Tuning a nanobody against a DUF2288 protein

The target is a DUF2288 domain-containing protein from Burkholderiales: MSKLQLTATDILRSRLNQETARLPFAELFRHFAAGSVVLVADGLDLVEVAVQFSQDNKTQVAQWMESGKIARASDQDAQKWVDQAQELWAVVVSPWVLVQENKASA

The starting binder is a nanobody (VHH): QVQLVETGGGLVQPGGSLKLSCAASGSISSLSLMGWYRQAPGKQRELVATMLRGGAIESEDSVKGRFTISRDNAKNTVYLQMNSLKPEDTAVYYCNALLRSDTLIDYWGQGTQVTVSS

Co-folded model of the target and the binder:
Amino acid sequence: MSKLQLTATDILRSRLNQETARLPFAELFRHFAAGSVVLVADGLDLVEVAVQFSQDNKTQVAQWMESGKIARASDQDAQKWVDQAQELWAVVVSPWVLVQENKASA
Amino acid sequence: QVQLVETGGGLVQPGGSLKLSCAASGSISSLSLMGWYRQAPGKQRELVATMLRGGAIESEDSVKGRFTISRDNAKNTVYLQMNSLKPEDTAVYYCNALLRSDTLIDYWGQGTQVTVSS
Repeated sequence: MSKLQLTATDILRSRLNQETARLPFAELFRHFAAGSVVLVADGLDLVEVAVQFSQDNKTQVAQWMESGKIARASDQDAQKWVDQAQELWAVVVSPWVLVQENKASA
Repeated sequence: QVQLVETGGGLVQPGGSLKLSCAASGSISSLSLMGWYRQAPGKQRELVATMLRGGAIESEDSVKGRFTISRDNAKNTVYLQMNSLKPEDTAVYYCNALLRSDTLIDYWGQGTQVTVSS
């Protein structure tokens, strides 16, 4: 694997990390309504999931979906987040908004 | 593909009430979000209240306790019950709907004027 290929992925990871923010779910209400919000389980690194979405790694994404480690947010999720005035960690990989309730420890 | 028709606006005295209604027609099988925005003269359009098909509600703090959003999914109609109206509630009220799709497609009504004046 060339140093250029590793450098490109490192740049992408750094950009997605910088673009990750903690937002109230209220700011994501319309994205949820459109079906664009994807919930990432606490055991995964949100930024690494965003890297795989950005690189269109359909195999990895399908494996996470099948195992339940990521899923489109449910109506029950949305209701809980509204009721709790929940803040979520969020990163956009258009058209998706990837969210996580508890960001993994650095 | 989706048309929204608002009714119920008008002139009302402070402390009064109005009920807004918005009916959706057309290609409506995938409607997910319906709600209300308002725009006062010289101001930007702002959220008033909006409701998911599943029942979750988001509303502006200044109207909580006074305005109640409700939705009849069978009629594809959203309502806004406005109580204890104040002069600062004077605005054009717009119905908004969003379809569940891979693209964010908003539909807007023509707006209905609400004027709160003594």

The site on the target is mostly helical. One stretch presents A26, the aromatic F29 and F32, the positively charged R30, and the small A33 and A34, then runs into a loop at G35 and S36. Another contributes D75, A78, Q79 and V82, while R72 on a strand and P95 in a loop lie nearby.

At the start, the nanobody gathers L33 from CDR1 and T50, L52, A56 and E58 from CDR2 around target F29. Its CDR3 meets target R30 through a salt bridge from D106, a hydrogen bond from N96 and nonpolar contact from L98. Residues are numbered sequentially along each chain, not by an antibody scheme.

All structures here, and every shift in binding up or down, are computed predictions that no measurement has checked. Each round makes a substitution in the current lead, the best design so far, and is judged against it.

1. G55F, in CDR2, ranks worse than the starting design. The glycine only grazes target Q79, and with phenylalanine in its place the complex cannot be modelled reliably. The ring may lack room, or the loop may need the backbone freedom that glycine provides.

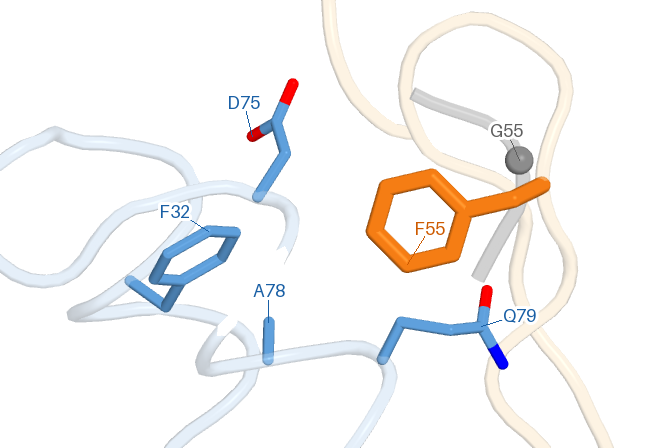
G55F near target F32, D75, A78 and Q79, with the old side chain in gray, the new one in orange and target residues in blue. Dashes in these pictures mark polar contacts in a single prediction; the text goes by what most predictions agree on, which may be fewer bonds.

2. E58Y is expected to hurt binding. The original CDR2 glutamate lies against target A26 and F29, whereas the tyrosine variant has no dependable placement on the target. Pairing an aromatic ring with F29 is chemically plausible, but a rigid ring may not fit where a slim, flexible chain does.

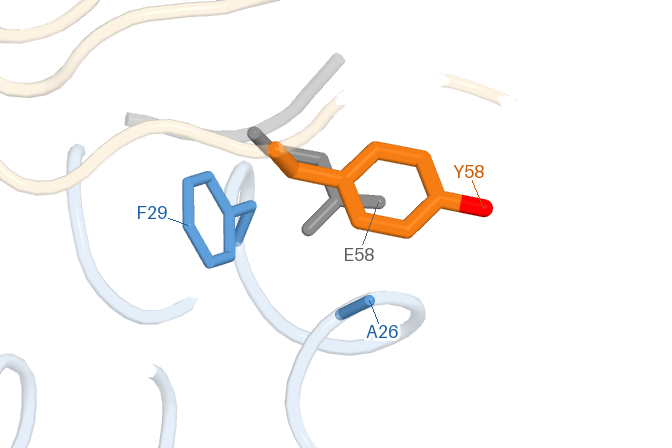
E58Y beside target A26 and F29.

3. E58F also comes out behind in the prediction. Again the binding geometry is uncertain, so the fate of the contacts with target A26 and F29 is unknown. Phenylalanine is tyrosine without the hydroxyl, which suggests that the trouble lies in something they share, such as bulk.

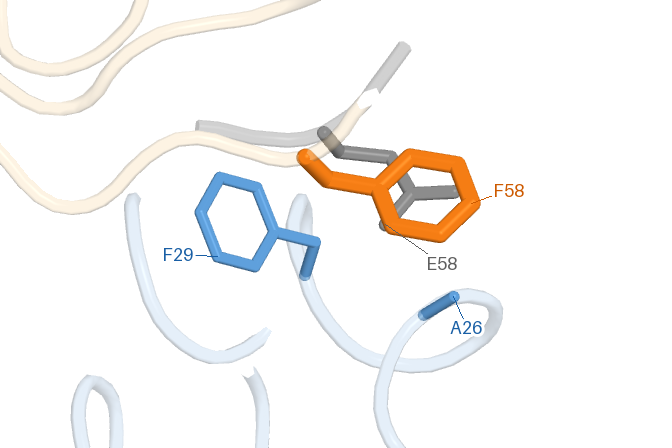
E58F with target A26 and F29.

4. L98D, in CDR3, is predicted to bind more weakly. The leucine rests against target R30 and A33, and the aspartate variant yields no trustworthy complex. An acid near arginine can form a salt bridge, but this position probably needs nonpolar surface, and burying a charge is costly.

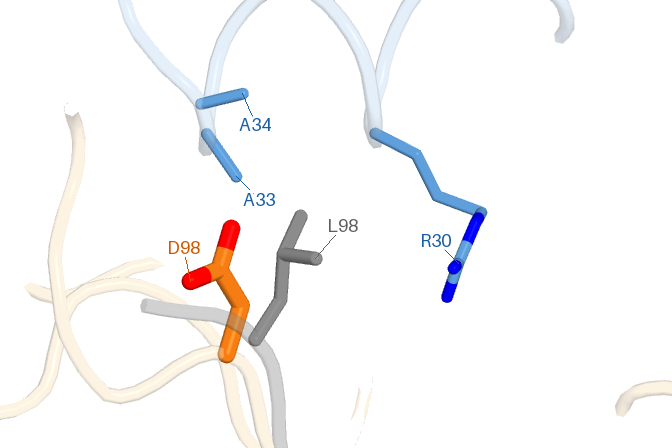
L98D laid onto the earlier design's pose, with target R30, A33 and A34.

5. I57T ranks about the same, so the starting design remains the current lead. Isoleucine and threonine both merely brush target F29 and V82. Elsewhere, binder T103 gains contact with target A34, while binder L98 leaves target R30 and binder S101 loses its backbone hydrogen bond to target A34. These shifts bring no net advantage.

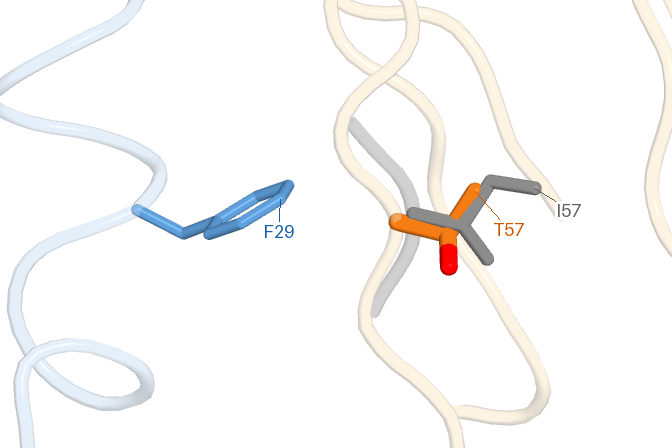
I57T next to target F29.

6. L98W ranks worse. Leucine's fit against target R30 and A33 gives way to a complex too uncertain to interpret. Tryptophan is still largely hydrophobic, so this result and L98D together suggest that size and shape matter here as well as polarity.

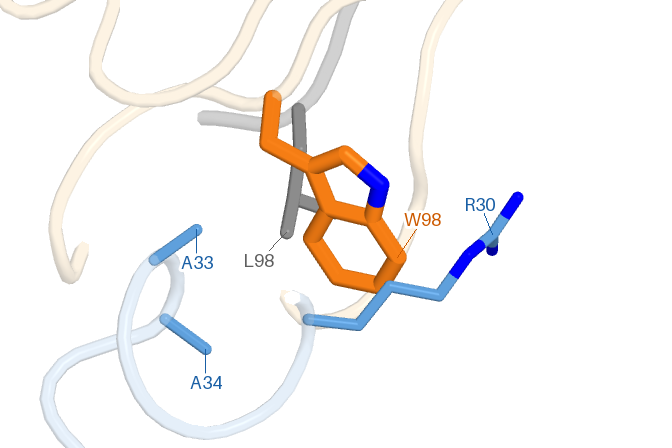
L98W with target R30, A33 and A34.

7. D106V is expected to hurt. It removes the CDR3 carboxylate that forms a salt bridge with target R30, and the variant cannot be placed with confidence. Valine offers arginine neither a charge nor a side-chain hydrogen bond, which is a likely reason for the drop.

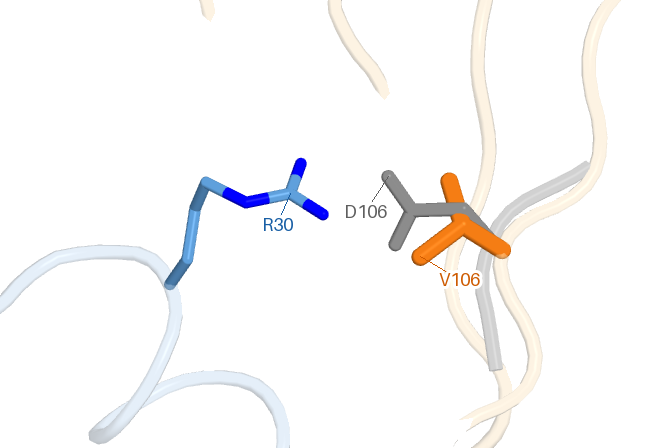
D106V superimposed on the earlier design's pose, with target R30.

8. I57A comes out level in the prediction and is not kept. Alanine stays on the fringe of target F29 and V82, as isoleucine does. Binder A56 trades target F29 for V82 and a backbone hydrogen bond to target Q79, while binder L98 loses target A33 and binder S101 loses its bond to target A34. Isoleucine's bulk appears dispensable.

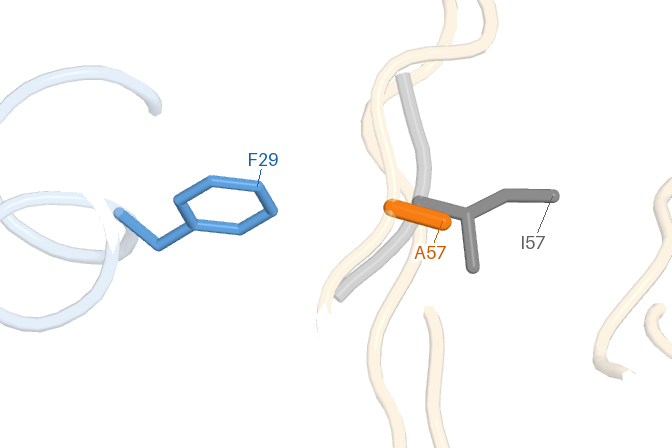
I57A next to target F29.

9. S32G, in CDR1, is predicted to bind more tightly and becomes the current lead. The serine touches target A33 and hydrogen bonds to its backbone, while glycine hardly reaches it. Binder Y37 gains a hydrogen bond to target R30 and binder R100 meets target A34, although binder L33 and A56 lose contact with target R30 and F29, respectively. The local loss cannot explain the gain, so removing the side chain may let the wider interface settle differently.

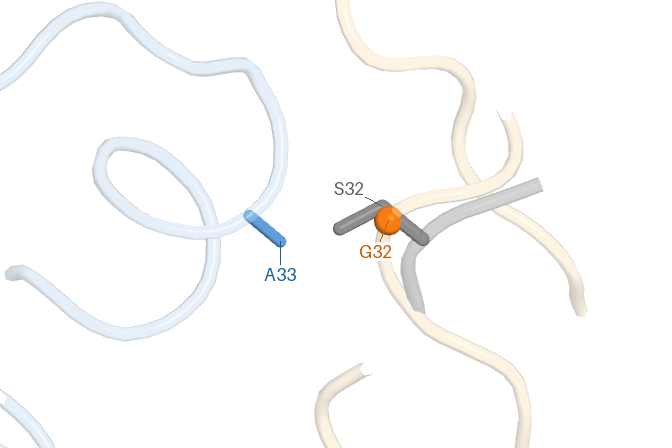
S32G beside target A33.

10. L98Q ranks far worse than the new lead. The leucine still lies against target R30 and A33 in that lead, and no reliable arrangement emerges with glutamine. Since glutamine is uncharged and fairly close in size, the result strengthens the inference that this spot wants a medium-sized nonpolar side chain.

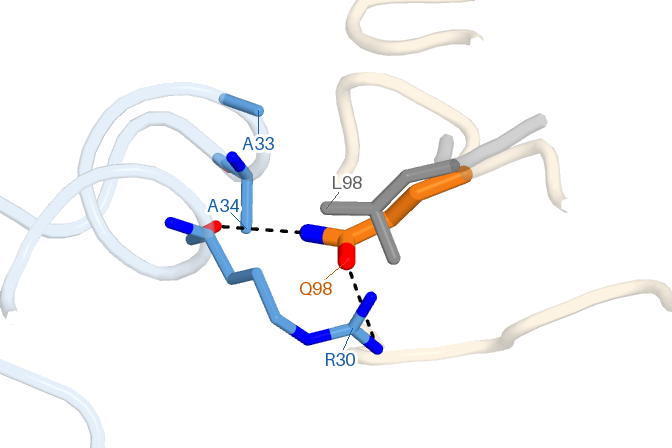
L98Q with target R30, A33 and A34.

11. L52N is predicted to bind much more weakly. This CDR2 leucine covers the hydrophobic patch formed by target F29, F32 and A33, and the asparagine variant has no well-defined binding mode. A polar amide would probably give up water there without finding good hydrogen-bond partners.

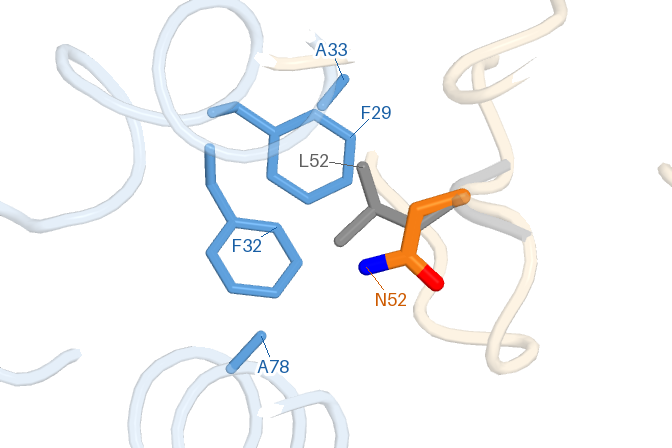
L52N laid onto the earlier design's pose, with target F29, F32, A33 and A78.

12. I57L comes out far behind in the prediction. The isoleucine only skims target F29 and V82, yet its isomer leaves the complex uncertain. The contacts do not explain so large a drop. Threonine and alanine are tolerated, albeit before S32G, so leucine's branching farther from the backbone may be awkward here.

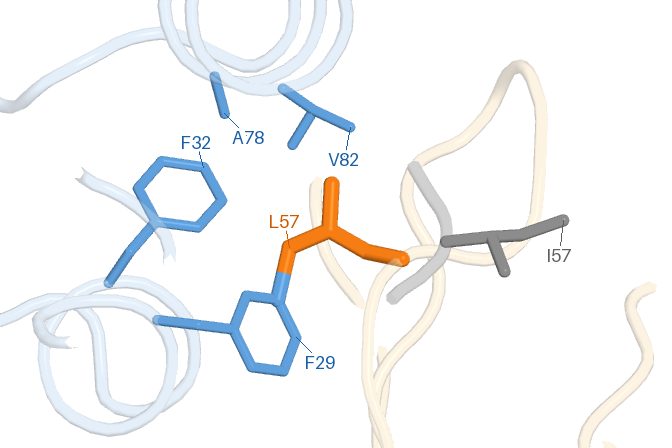
I57L with target F29, F32, A78 and V82.

13. D102G, in CDR3, ranks far better, making S32G/D102G the current lead. The aspartate has only marginal contact with target P95, whereas the glycine backbone hydrogen bonds to the backbone of target A34 and to target S36. Binder R100 exchanges contact with target A34 for a hydrogen bond to the backbone of target F32. Target R30 gains contact with binder L104 but loses its hydrogen bonds to binder Y37 and N96. Glycine's small size and flexibility probably let the loop approach more closely, and shedding the charge may also help.

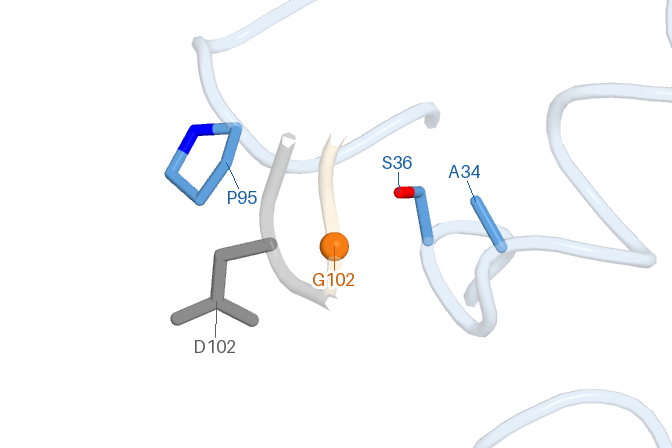
D102G with target A34, S36 and P95.

14. A56M is expected to hurt a great deal. In the current lead the alanine sits against target Q79, and methionine extends that reach to target F29, A78 and V82. Binder Y37 regains its bond to target R30, but binder L33 loses target F29 and binder R100 loses its bond to target F32. The longer chain may displace its neighbors, a reminder that touching more of the target need not improve the fit.

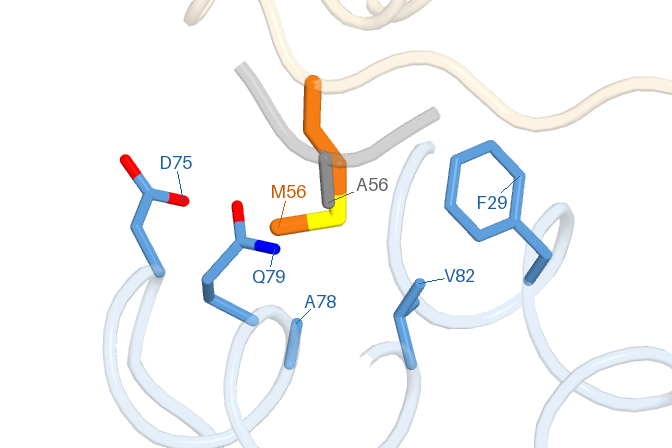
A56M among target F29, D75, A78, Q79 and V82.

15. L99M leaves the ranking essentially unchanged, and the lead stands. Either CDR3 residue makes only glancing contact with target A33 and A34. The hydrogen bond from binder R100 to the backbone of target F32 disappears at no evident cost, suggesting that it contributes little.

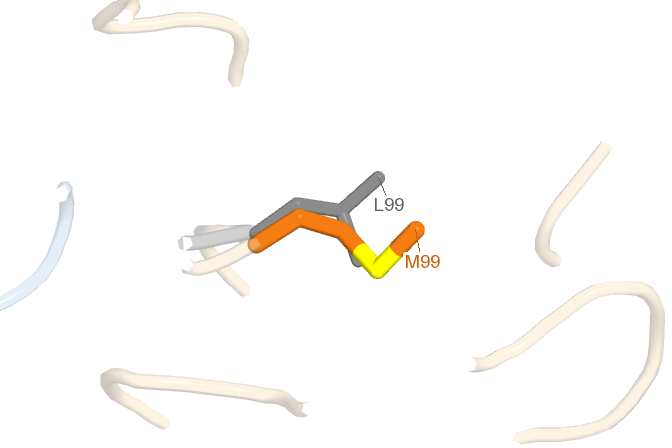
L99M, with no target residue close enough to draw.

16. E58Q comes out ahead in the prediction, and the current lead becomes S32G/E58Q/D102G. Glutamine keeps glutamate's contact with target F29 and adds a hydrogen bond to the backbone of target A26. Binder N96 recovers its bond to target R30, while binder R100 loses its bond to target F32. The amide can donate a hydrogen bond to a backbone carbonyl, which a carboxylate cannot. Doing so without the bulk of tyrosine or phenylalanine plausibly explains the gain.

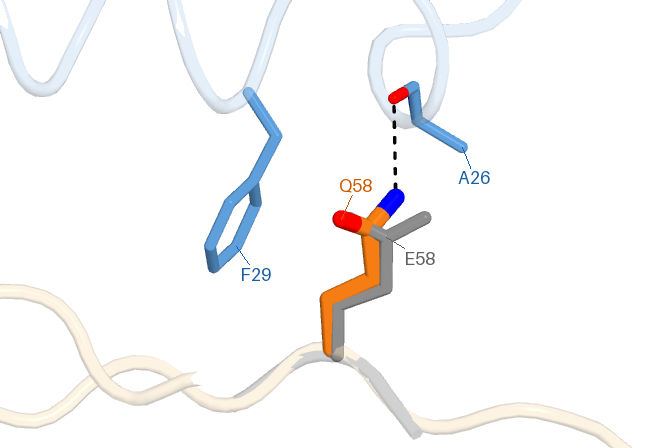
E58Q beside target A26 and F29.

17. L99V ranks on a par with the lead and is not carried forward. Valine, like leucine, scarcely meets target A33 and A34. Binder L98 picks up contact with target A34 and binder R100 loses target G35, apparently an even trade.

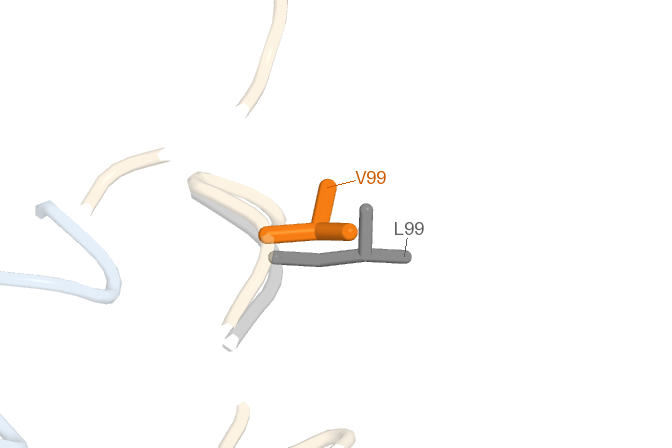
L99V, with no target residue within drawing distance.

18. L99F makes no real difference to the prediction, so leucine stays. Even the larger ring remains peripheral to target A33 and A34. Binder G102 regains a backbone hydrogen bond to target S36 that the lead now lacks, while binder N96 loses its bond to target R30 and binder R100 leaves target G35. The side chain at 99 seems to have little role in recognition.

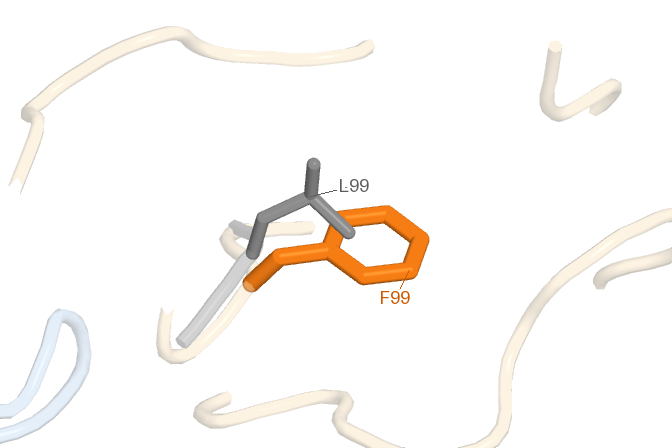
L99F, with no target residue near enough to show.

19. D106W is predicted to bind more weakly. Tryptophan lies against target R30, but the aspartate's salt bridge is gone, as is the hydrogen bond from binder N96 to that arginine. Taken with D106V, this suggests that nonpolar contact is a poor substitute for the charge pair.

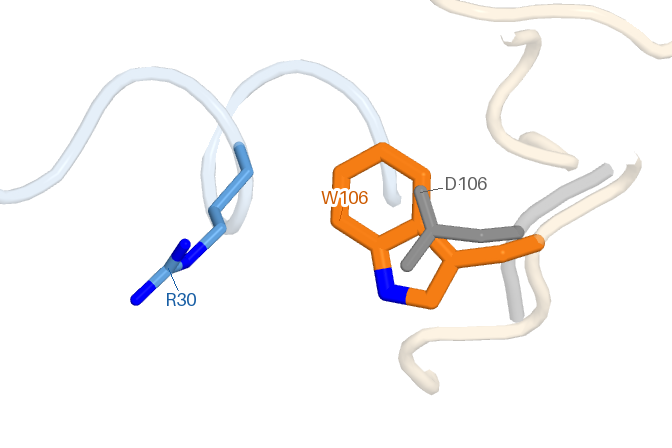
D106W beside target R30.

The best design overall is S32G/E58Q/D102G, which ranks far better than the start and has a confidently predicted interface: QVQLVETGGGLVQPGGSLKLSCAASGSISSLGLMGWYRQAPGKQRELVATMLRGGAIQSEDSVKGRFTISRDNAKNTVYLQMNSLKPEDTAVYYCNALLRSGTLIDYWGQGTQVTVSS

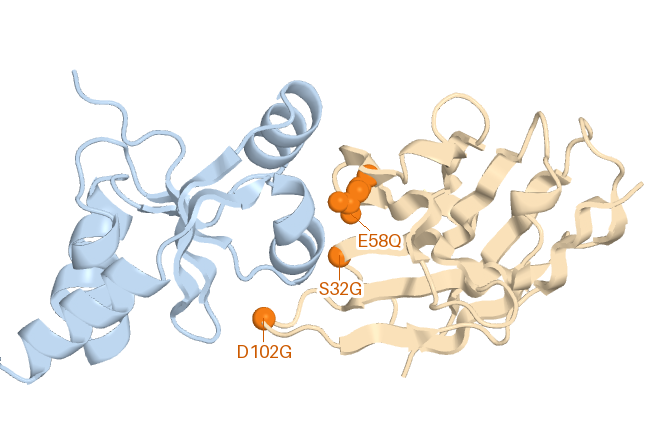
The whole final complex, with the target in pale blue, the binder in pale orange and the side chains that differ from the start as orange spheres.

So what does this target want from a binder? The predictions favor compact nonpolar side chains over target F29, F32 and A33, a patch covered by binder L33 and L52, with binder L98 spanning target A33 and R30. Leucine outranks asparagine at 52, and aspartate, glutamine and tryptophan at 98. They also favor an acidic partner for target R30, supplied by binder D106. In the final model, binder Y37 and N96 hydrogen bond to that arginine and binder L104 rests against it.

Around this core, the predictions reward a close approach to the target's backbone. Glutamine at binder position 58 bonds to target A26, and with glycine at 102, the backbones of binder S101 and G102 both pair with target A34. Glycine is also preferred to serine at binder position 32, although the reason is less clear.

Besides polar replacements for the core leucines and loss of the salt bridge, the main thing to avoid is added bulk in CDR2: phenylalanine at 55, methionine at 56 and aromatic rings at 58 all rank worse. Binder position 57 accepts threonine or alanine but not leucine, and position 99 is indifferent to the hydrophobic residues tried. Every predicted gain here comes from removing a side chain or changing its chemistry at nearly the same size.